# Heavy-chain and light-chain changes at one face of a thioredoxin family protein

The target is a thioredoxin family protein from Actinomycetes; the sequence shown may be one domain of it. Many members of this family carry out thiol-disulfide chemistry.

Target sequence: MRVELLYFDGCPSWREAESRLIVALGRACGTSTVERVCVTDEAHAATLEFPGSPTFRVDGADLFPAADAVAGLSCRLYRTPEGLSGAPTVAQLVEALAGR

The binder is an antibody Fv, a heavy-chain variable domain paired with a light-chain one. Residues are counted in sequence along each chain shown.

Starting binder: VH: EVKLVESGGGLVKPGGSLKLSCAASGFTFSSYWMSWVRQSPEKRLEWVAEVRTGRNRKYYPDTVTGRFTISRDNAKNILYLEMSSLRSEDTAMYYCTRSKTYASSGLALDYWGQGTLVTVSA VL: DILLTQSPASLSASVGETVTITCRASENIKKLLAWYQQKQGKSPQLLVYNADSLEEGVPSRFSGSGSDTQFSLKINTLQPEDFGTYYCQHRYGYSLTFGGGTKLEIK

Folding the sequences together gives this model.
Amino acid sequence: MRVELLYFDGCPSWREAESRLIVALGRACGTSTVERVCVTDEAHAATLEFPGSPTFRVDGADLFPAADAVAGLSCRLYRTPEGLSGAPTVAQLVEALAGR
Amino acid sequence: EVKLVESGGGLVKPGGSLKLSCAASGFTFSSYWMSWVRQSPEKRLEWVAEVRTGRNRKYYPDTVTGRFTISRDNAKNILYLEMSSLRSEDTAMYYCTRSKTYASSGLALDYWGQGTLVTVSA
Amino acid sequence: DILLTQSPASLSASVGETVTITCRASENIKKLLAWYQQKQGKSPQLLVYNADSLEEGVPSRFSGSGSDTQFSLKINTLQPEDFGTYYCQHRYGYSLTFGGGTKLEIK
Repeated sequence: MRVELLYFDGCPSWREAESRLIVALGRACGTSTVERVCVTDEAHAATLEFPGSPTFRVDGADLFPAADAVAGLSCRLYRTPEGLSGAPTVAQLVEALAGR
Repeated sequence: EVKLVESGGGLVKPGGSLKLSCAASGFTFSSYWMSWVRQSPEKRLEWVAEVRTGRNRKYYPDTVTGRFTISRDNAKNILYLEMSSLRSEDTAMYYCTRSKTYASSGLALDYWGQGTLVTVSA
Repeated sequence: DILLTQSPASLSASVGETVTITCRASENIKKLLAWYQQKQGKSPQLLVYNADSLEEGVPSRFSGSGSDTQFSLKINTLQPEDFGTYYCQHRYGYSLTFGGGTKLEIK
């Protein structure tokens, strides 16, 4: 299993998102290996079909697929029990990893 | 074993049409971006179409835009290239290709079929 | 679009020699470059991705290097089966671009 965190430095939520992802991987899979992929410009975002920062991929597939996602060098929002956030909760990440 | 097998090439006159097929096996076809790359008699490689996953977004270079249409049938594991208004410069070996799925790989083309030859000649 | 310029266009070398092929990009492409080998009568095969990552099953005498605009493919201790044409390739936005190729002939 190969886990990638795609991020854009202009959206600071990726740091907290990574911390939450590491915790979730420990709970769901017993591993904490995460590969960071920095997305640096709009062409790179287009190449990767990057829907915004942060994006979580396992074996190349988005953990939170959205049919209307648009590639771009932008901040991504996740719906959580507390409302829209720059990162999913640990519980949401655990559930997404388990449903794989 | 990953396999990509192209078919549908042949001899056609300028202005004509052809439809190429690529039968894929040995992997989860719907999870991979798929492309067509052609090689001219001068051995130049040129990308001519790509279809991605999910919404099946399709992309083309200016050289073929409006004349070529890529499509995929995920139920049958077949990639297609419909070519119309063919010109002599479209004469080439046409390869079906698969992209790697990982962002960290630069999405390189890790498998290529044997190719199918298209000849456009009066 | 990004232009990829390969050099040399062709070269001849003897078995056992070490050769280096270069690829220059017209803009900074980071490490987003792949190398392919095409033996005569066959389809291209991936050798190197992400500038310096060797594809599984490719002999270790092949190595890629470089970043930004300057890239190289090195073949140590050339073998008879290494003759053919080598291409660099890049993805930029929604496009894929290939270099013009380098034909390697064994003396």

The site combines a helix holding target A43, A46, T47 and L48, neighboring strands holding R2, E4, L6, E35 and V37, and loop residues including D41, E49, D59 and A67. It is therefore part greasy and part charged, with several acids. In the starting complex, heavy-chain W33, R52 and R57 gather around target E49. Heavy-chain Y102, A103, S104 and L107, all in CDR-H3, cover the strands and the end of the helix. Light-chain K30 pairs with target D41, while light-chain R91, Y92, G93 and Y94 line the helix.

The structures and the outcomes below are all computed from a structural model: they are likely, but no experiment has verified them. Each mutant is compared with the template, meaning the best design so far.

1. The first mutant carries the heavy-chain change L to A at position 107, in CDR-H3. It ranks worse than the template, which stays as it was. L107 packs against target T47 and L48; A107 makes no lasting contact with the target. The likely reason is size: alanine is too small to replace leucine's greasy surface here.

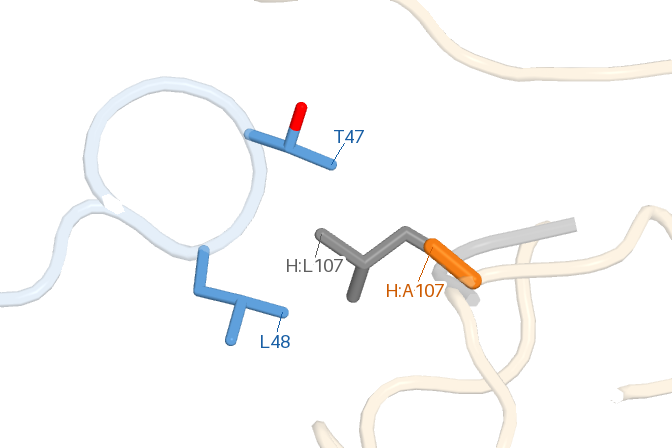
Heavy-chain L to A at position 107, with the old side chain in gray, the new one in orange, and target T47 and L48 in blue. These views use one predicted model apiece and draw its polar contacts as dashes; the text counts only contacts that most of the models share.

2. Next comes the heavy-chain change Y to K at position 102, also in CDR-H3. The change is computed to be unfavorable, and the template is kept. Y102 lies across target R2, E4 and D59. K102 keeps only the packing on R2 and gains a salt bridge with target E35, while heavy-chain R52 loses its hydrogen bond to the backbone of A46 and S104 loses its bond to R2. Placing a positive charge beside target R2 probably offsets some of what the new salt bridge offers.

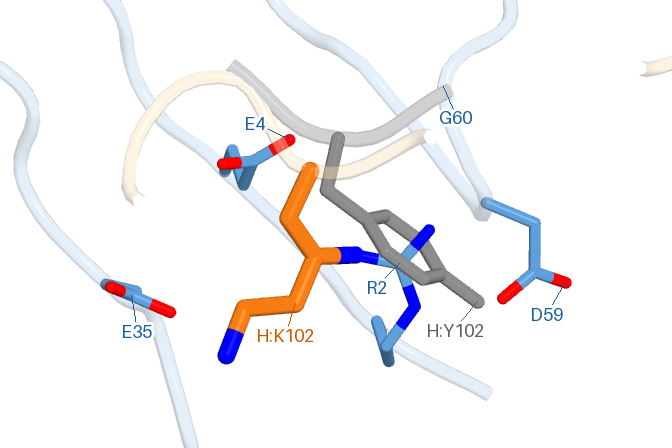
Heavy-chain Y to K at position 102, shown with target R2, E4, E35, D59 and G60.

3. In this mutant, heavy-chain R52 of CDR-H2 becomes P. It ranks far worse, so the template does not move. R52 forms a salt bridge with target E49, packs on it, and reaches the backbone of A46 with a hydrogen bond. The model gives no reliable placement for P52, so its contacts cannot be read. Proline has neither the charge nor the hydrogen-bonding side chain to do arginine's work, which plausibly accounts for the loss.

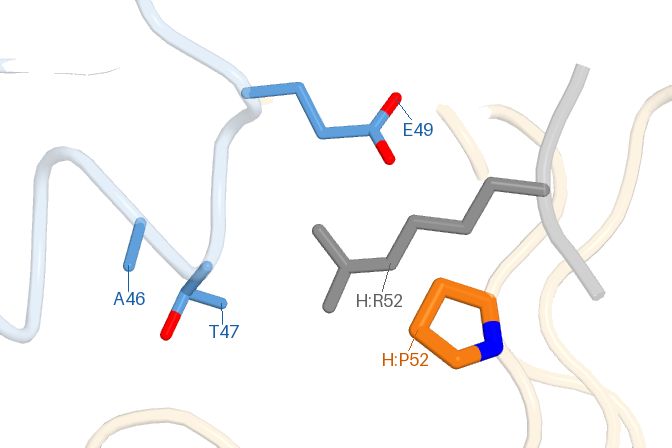
Heavy-chain R to P at position 52, shown with target A46, T47 and E49.

4. Position 107 of the heavy chain changes again, this time from L to S. The mutant is predicted to impair binding, and the template remains. As with alanine, the packing on target T47 and L48 disappears and S107 finds no stable partner. Serine is small and polar, so it likely suits this greasy spot poorly.

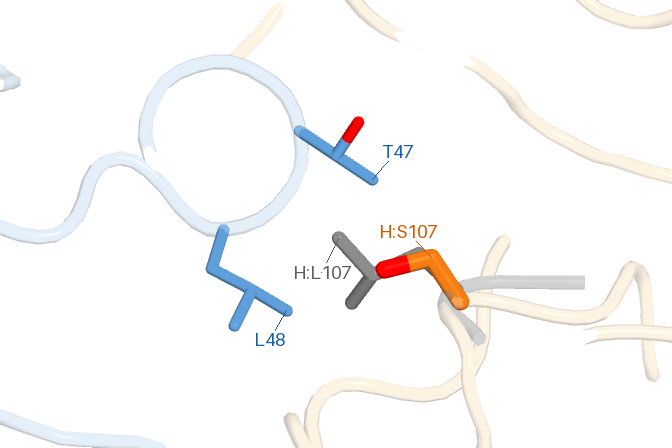
Heavy-chain L to S at position 107, shown with target T47 and L48.

5. Two changes arrive together: heavy-chain R to H at position 57, in CDR-H2, and light-chain L to R at position 32, in CDR-L1. The pair ranks better and becomes the new template. R57 has a salt bridge with target E49 and a hydrogen bond to the backbone of A69; H57 only grazes E49. Light-chain L32 has little more than a glancing contact with target H44, whereas R32 packs on H44, hydrogen-bonds to T40 and H44, and forms a salt bridge with D41. Heavy-chain R52 also gains a hydrogen bond to the backbone of T47. A positive charge near D41 is a plausible help, but the pair does not show which change matters.

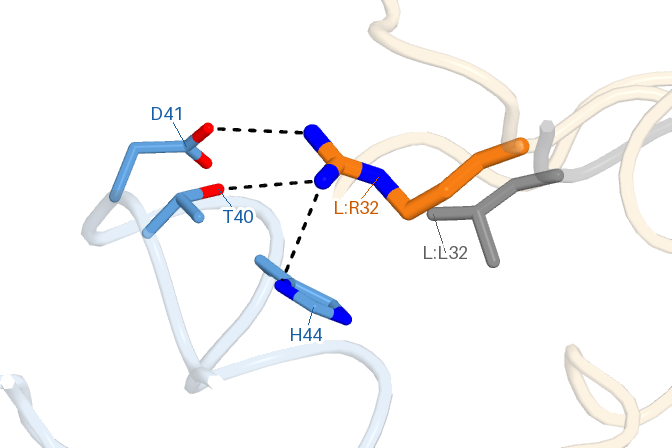
Light-chain L to R at position 32, shown with target T40, D41 and H44.

6. Heavy-chain R52 now changes to Y. This mutant ranks far worse, and the template is retained. R52 holds target E49 by charge and packing, and bonds to the backbones of A46 and T47. Y52 has no trustworthy position in the model. Tyrosine can hydrogen-bond, but it lacks the positive charge that answers E49, which is probably what counts.

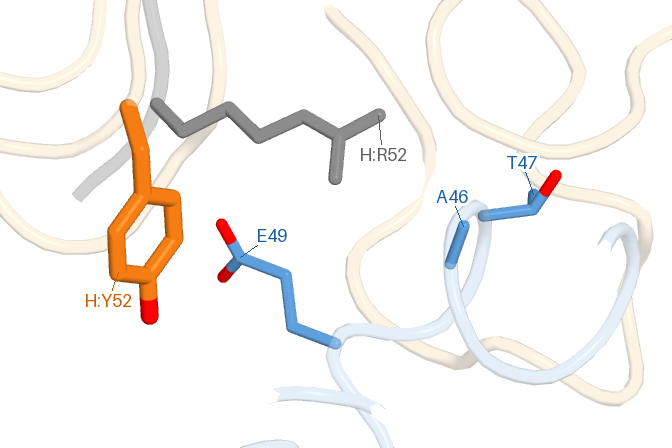
Heavy-chain R to Y at position 52, with the mutant laid onto the template's pose, beside target A46, T47 and E49.

7. This mutant combines heavy-chain Y to L at position 102 with light-chain R to D at position 91, in CDR-L3. Together they are computed to be strongly unfavorable, and the template stands. Y102 packs on target R2, E4 and D59, and light-chain R91 packs on T47. Neither replacement is placed with confidence, so the contacts do not explain the result, and the pair alone cannot assign the blame.

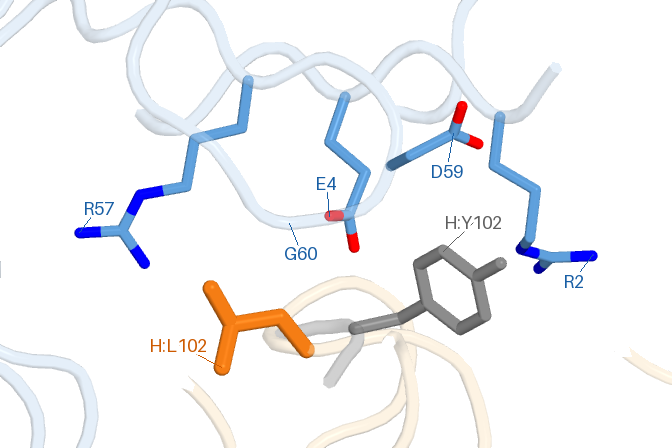
Heavy-chain Y to L at position 102, from the mutant that also carries light-chain R to D at position 91, shown with target R2, E4, R57, D59 and G60.

8. Here heavy-chain Y to L at position 102 stands alone. It is predicted to improve binding, and the mutant becomes the template. L102 packs on the same three target residues as tyrosine did, R2, E4 and D59, though heavy-chain S104 loses its hydrogen bond to R2. An uncharged, greasy side chain seems to be enough at this position. The result also points to light-chain R91D as the source of the harm in the preceding pair.

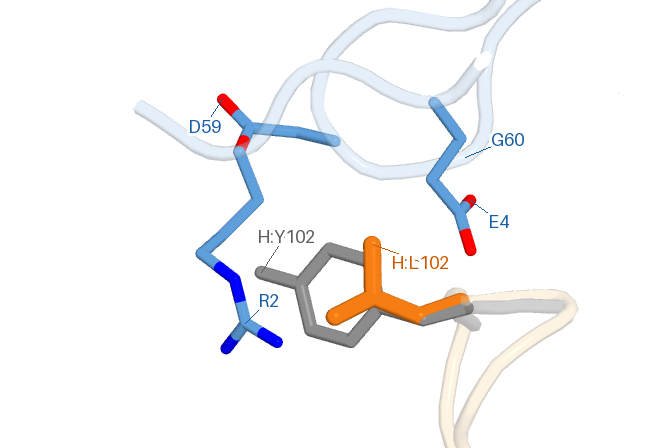
Heavy-chain Y to L at position 102 as a single change, shown with target R2, E4, D59 and G60.

9. The light-chain change R to N at position 91 follows. The mutant ranks far worse, leaving the template in place. R91 packs its side chain on target T47; N91 gives up that packing, and its backbone hydrogen-bonds to T47 instead. Asparagine is shorter and uncharged, so it probably covers less of the helix, although the lost contact looks modest for so large a drop.

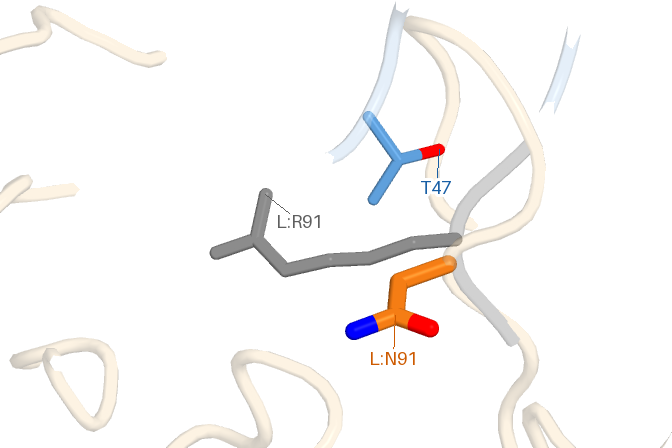
Light-chain R to N at position 91, shown with target T47.

10. Two heavy-chain changes are made at once: R to A at position 52 and S to V at position 104. The mutant is computed to be highly unfavorable, and the template is unchanged. R52 holds target E49 and the backbones of A46 and T47, while S104 hydrogen-bonds to E4 and E35. The model places neither A52 nor V104 reliably. Both new side chains are nonpolar and cannot form such bonds, but the two effects cannot be separated.

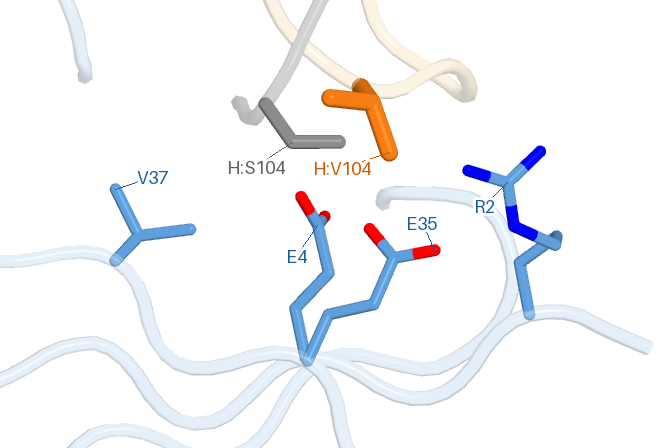
Heavy-chain S to V at position 104, with the mutant laid onto the template's pose, beside target R2, E4, E35 and V37.

11. Light-chain R32 changes to N. The mutant ranks about level with the template, which is kept. R32 has its salt bridge with target D41, hydrogen bonds to T40 and H44, and packing on H44; N32 merely brushes H44. So many lost contacts with so little effect suggest that this edge of the site contributes little, perhaps because a charge there is largely exposed to water.

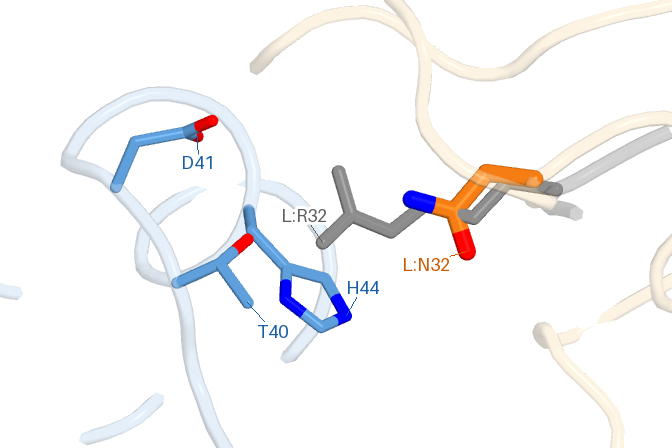
Light-chain R to N at position 32, shown with target T40, D41 and H44.

12. Heavy-chain L107 is replaced by D. This change is predicted to impair binding severely, and the template holds. L107 packs on target T47 and L48, while D107 scarcely meets T47. Heavy-chain W33 picks up packing on L48, without rescuing the mutant. A negative charge is likely a poor match for this greasy patch.

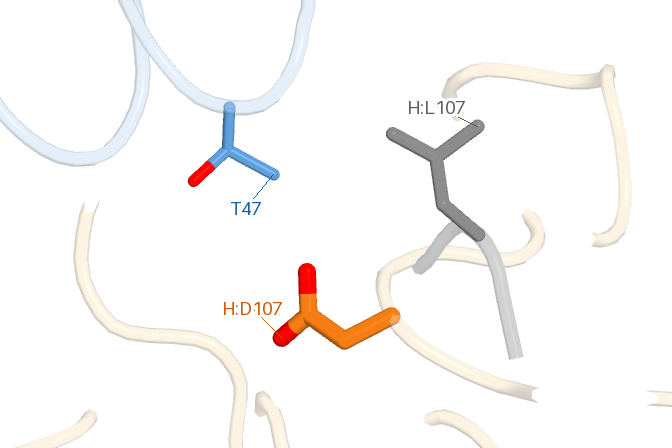
Heavy-chain L to D at position 107, with the template binder laid onto the mutant's pose, beside target T47.

13. Another heavy-chain pair joins R to T at position 52 with L to D at position 102. It ranks far worse, and the template is not replaced. R52's bonds to target E49, A46 and T47 and L102's packing on R2, E4 and D59 are all in question, since neither new side chain has a dependable position. D102 would bring a negative charge near E4 and D59, a plausible source of repulsion, but the shares of the two changes remain unknown.

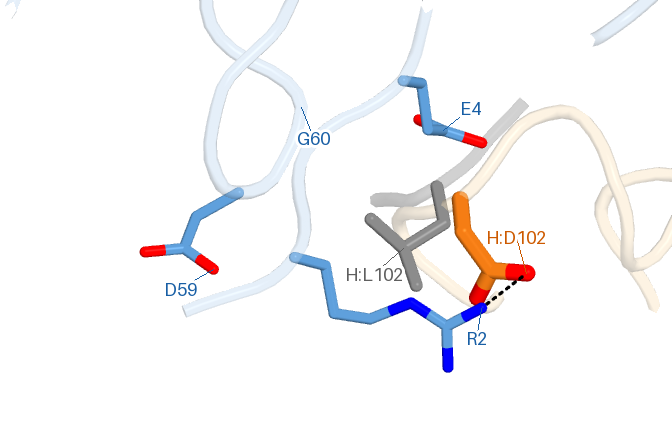
Heavy-chain L to D at position 102, from the mutant that also carries R to T at position 52, shown with target R2, E4, D59 and G60.

14. Heavy-chain A103, in the middle of CDR-H3, becomes N. The mutant is computed to be very unfavorable, so the template persists. A103 packs on target L6, V37 and L48, and its backbone hydrogen-bonds to E4. The pose of N103 is too uncertain to interpret. A larger, polar side chain probably fits badly among those greasy residues.

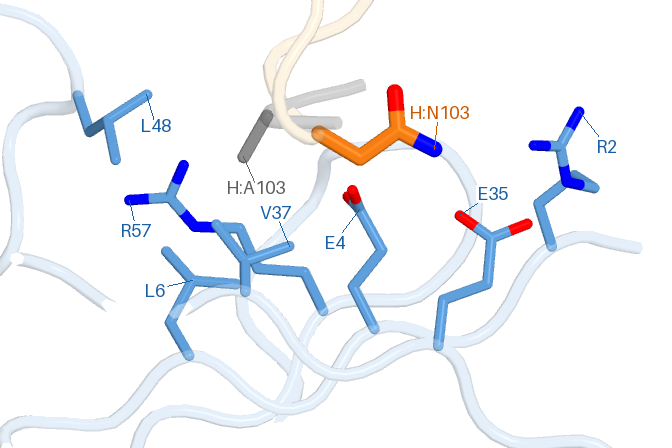
Heavy-chain A to N at position 103, with the mutant laid onto the template's pose, beside target R2, E4, L6, E35, V37, L48 and R57.

15. Next door, heavy-chain S104 changes to H. This mutant ranks far worse than the template, which carries on. S104 hydrogen-bonds to target E4 and E35. H104 keeps the bonds to E4, adds one to R2, and packs on E35 instead of bonding to it; heavy-chain W33 also gains packing on L48. The contact count hardly explains the drop, though histidine's bulk may strain a spot that suits small serine.

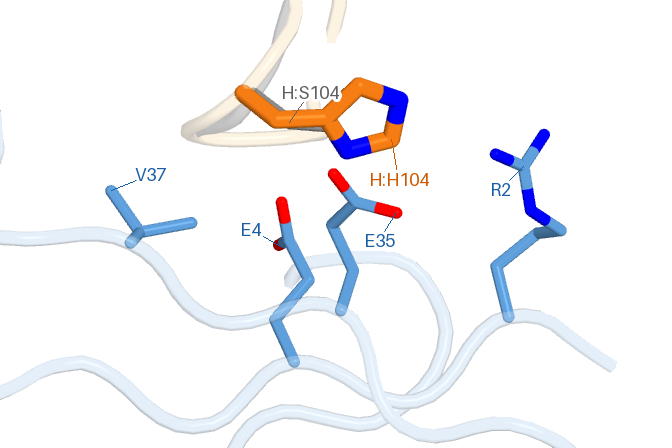
Heavy-chain S to H at position 104, shown with target R2, E4, E35 and V37.

16. The heavy-chain change W to T at position 33, in CDR-H1, comes next. It is predicted to improve binding, and the mutant is the new template. W33 packs on target E49, while T33 has no lasting contact. Heavy-chain Y59 gains a hydrogen bond to E49, but R52 loses its bond to the backbone of A46 and L107 its packing on L48. Trading an aromatic face against an acid for a hydrogen bond to it may help, though the contacts leave the gain only partly explained.

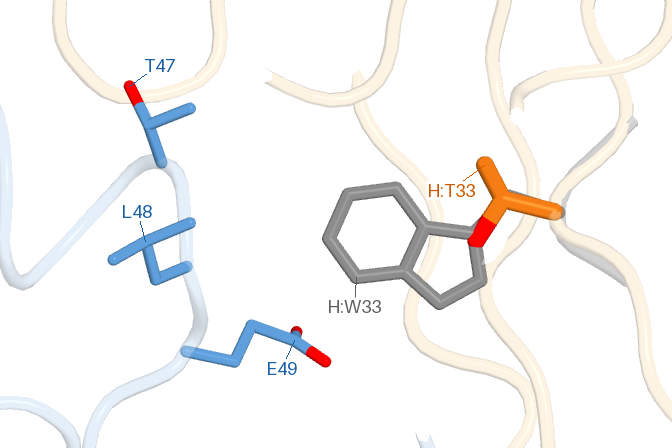
Heavy-chain W to T at position 33, shown with target T47, L48 and E49.

The last template is the best design overall and is computed to rank far better than the start. It carries heavy-chain W33T, R57H and Y102L, and light-chain L32R.

Final binder: VH: EVKLVESGGGLVKPGGSLKLSCAASGFTFSSYTMSWVRQSPEKRLEWVAEVRTGRNHKYYPDTVTGRFTISRDNAKNILYLEMSSLRSEDTAMYYCTRSKTLASSGLALDYWGQGTLVTVSA VL: DILLTQSPASLSASVGETVTITCRASENIKKRLAWYQQKQGKSPQLLVYNADSLEEGVPSRFSGSGSDTQFSLKINTLQPEDFGTYYCQHRYGYSLTFGGGTKLEIK

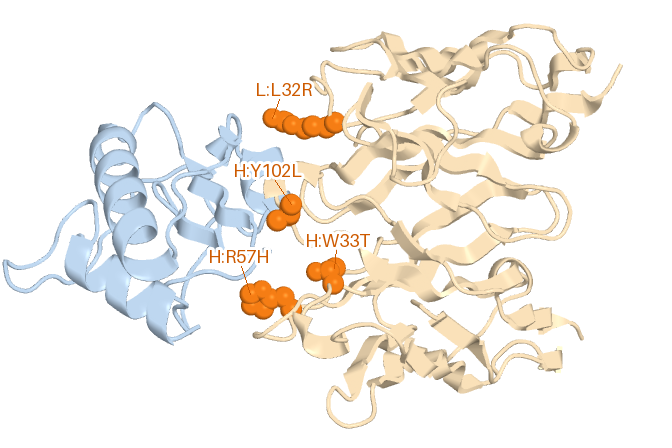
The whole final complex, with the target in pale blue, the binder in pale orange, and the side chains that differ from the start as orange spheres.

**What this target wants from a binder**

The predictions favor keeping an arginine at heavy-chain position 52, where it meets target E49 by charge and reaches the helix backbone. Proline and tyrosine each fail there alone; alanine and threonine were tried only alongside other changes. Around E49, one well-placed arginine seems enough: the final model adds hydrogen bonds from heavy-chain H57 and Y59, and tryptophan at position 33 is dispensable.

CDR-H3 carries the center. Position 107 needs a greasy side chain of leucine's size against T47 and L48; small residues weaken it, and aspartate is worse still. Position 102 favors uncharged leucine over tyrosine, and lysine is unfavorable. Aspartate there also looks risky, but it was tested only in a pair. Position 103 wants small alanine, not asparagine. Position 104 wants small, polar serine near E4 and E35; histidine is unfavorable, and valine's part is unresolved.

On the light chain, the predictions favor arginine at position 91 over T47, with asparagine clearly unfavorable and aspartate probably so. Position 32 is tolerant: arginine and asparagine rank alike, so the benefit of the pair that introduced R32 may owe more to heavy-chain R57H, though neither was tested alone. What to avoid, then, is losing the charge at heavy-chain position 52, putting polar or acidic groups against the greasy patch, and crowding the small residues of CDR-H3.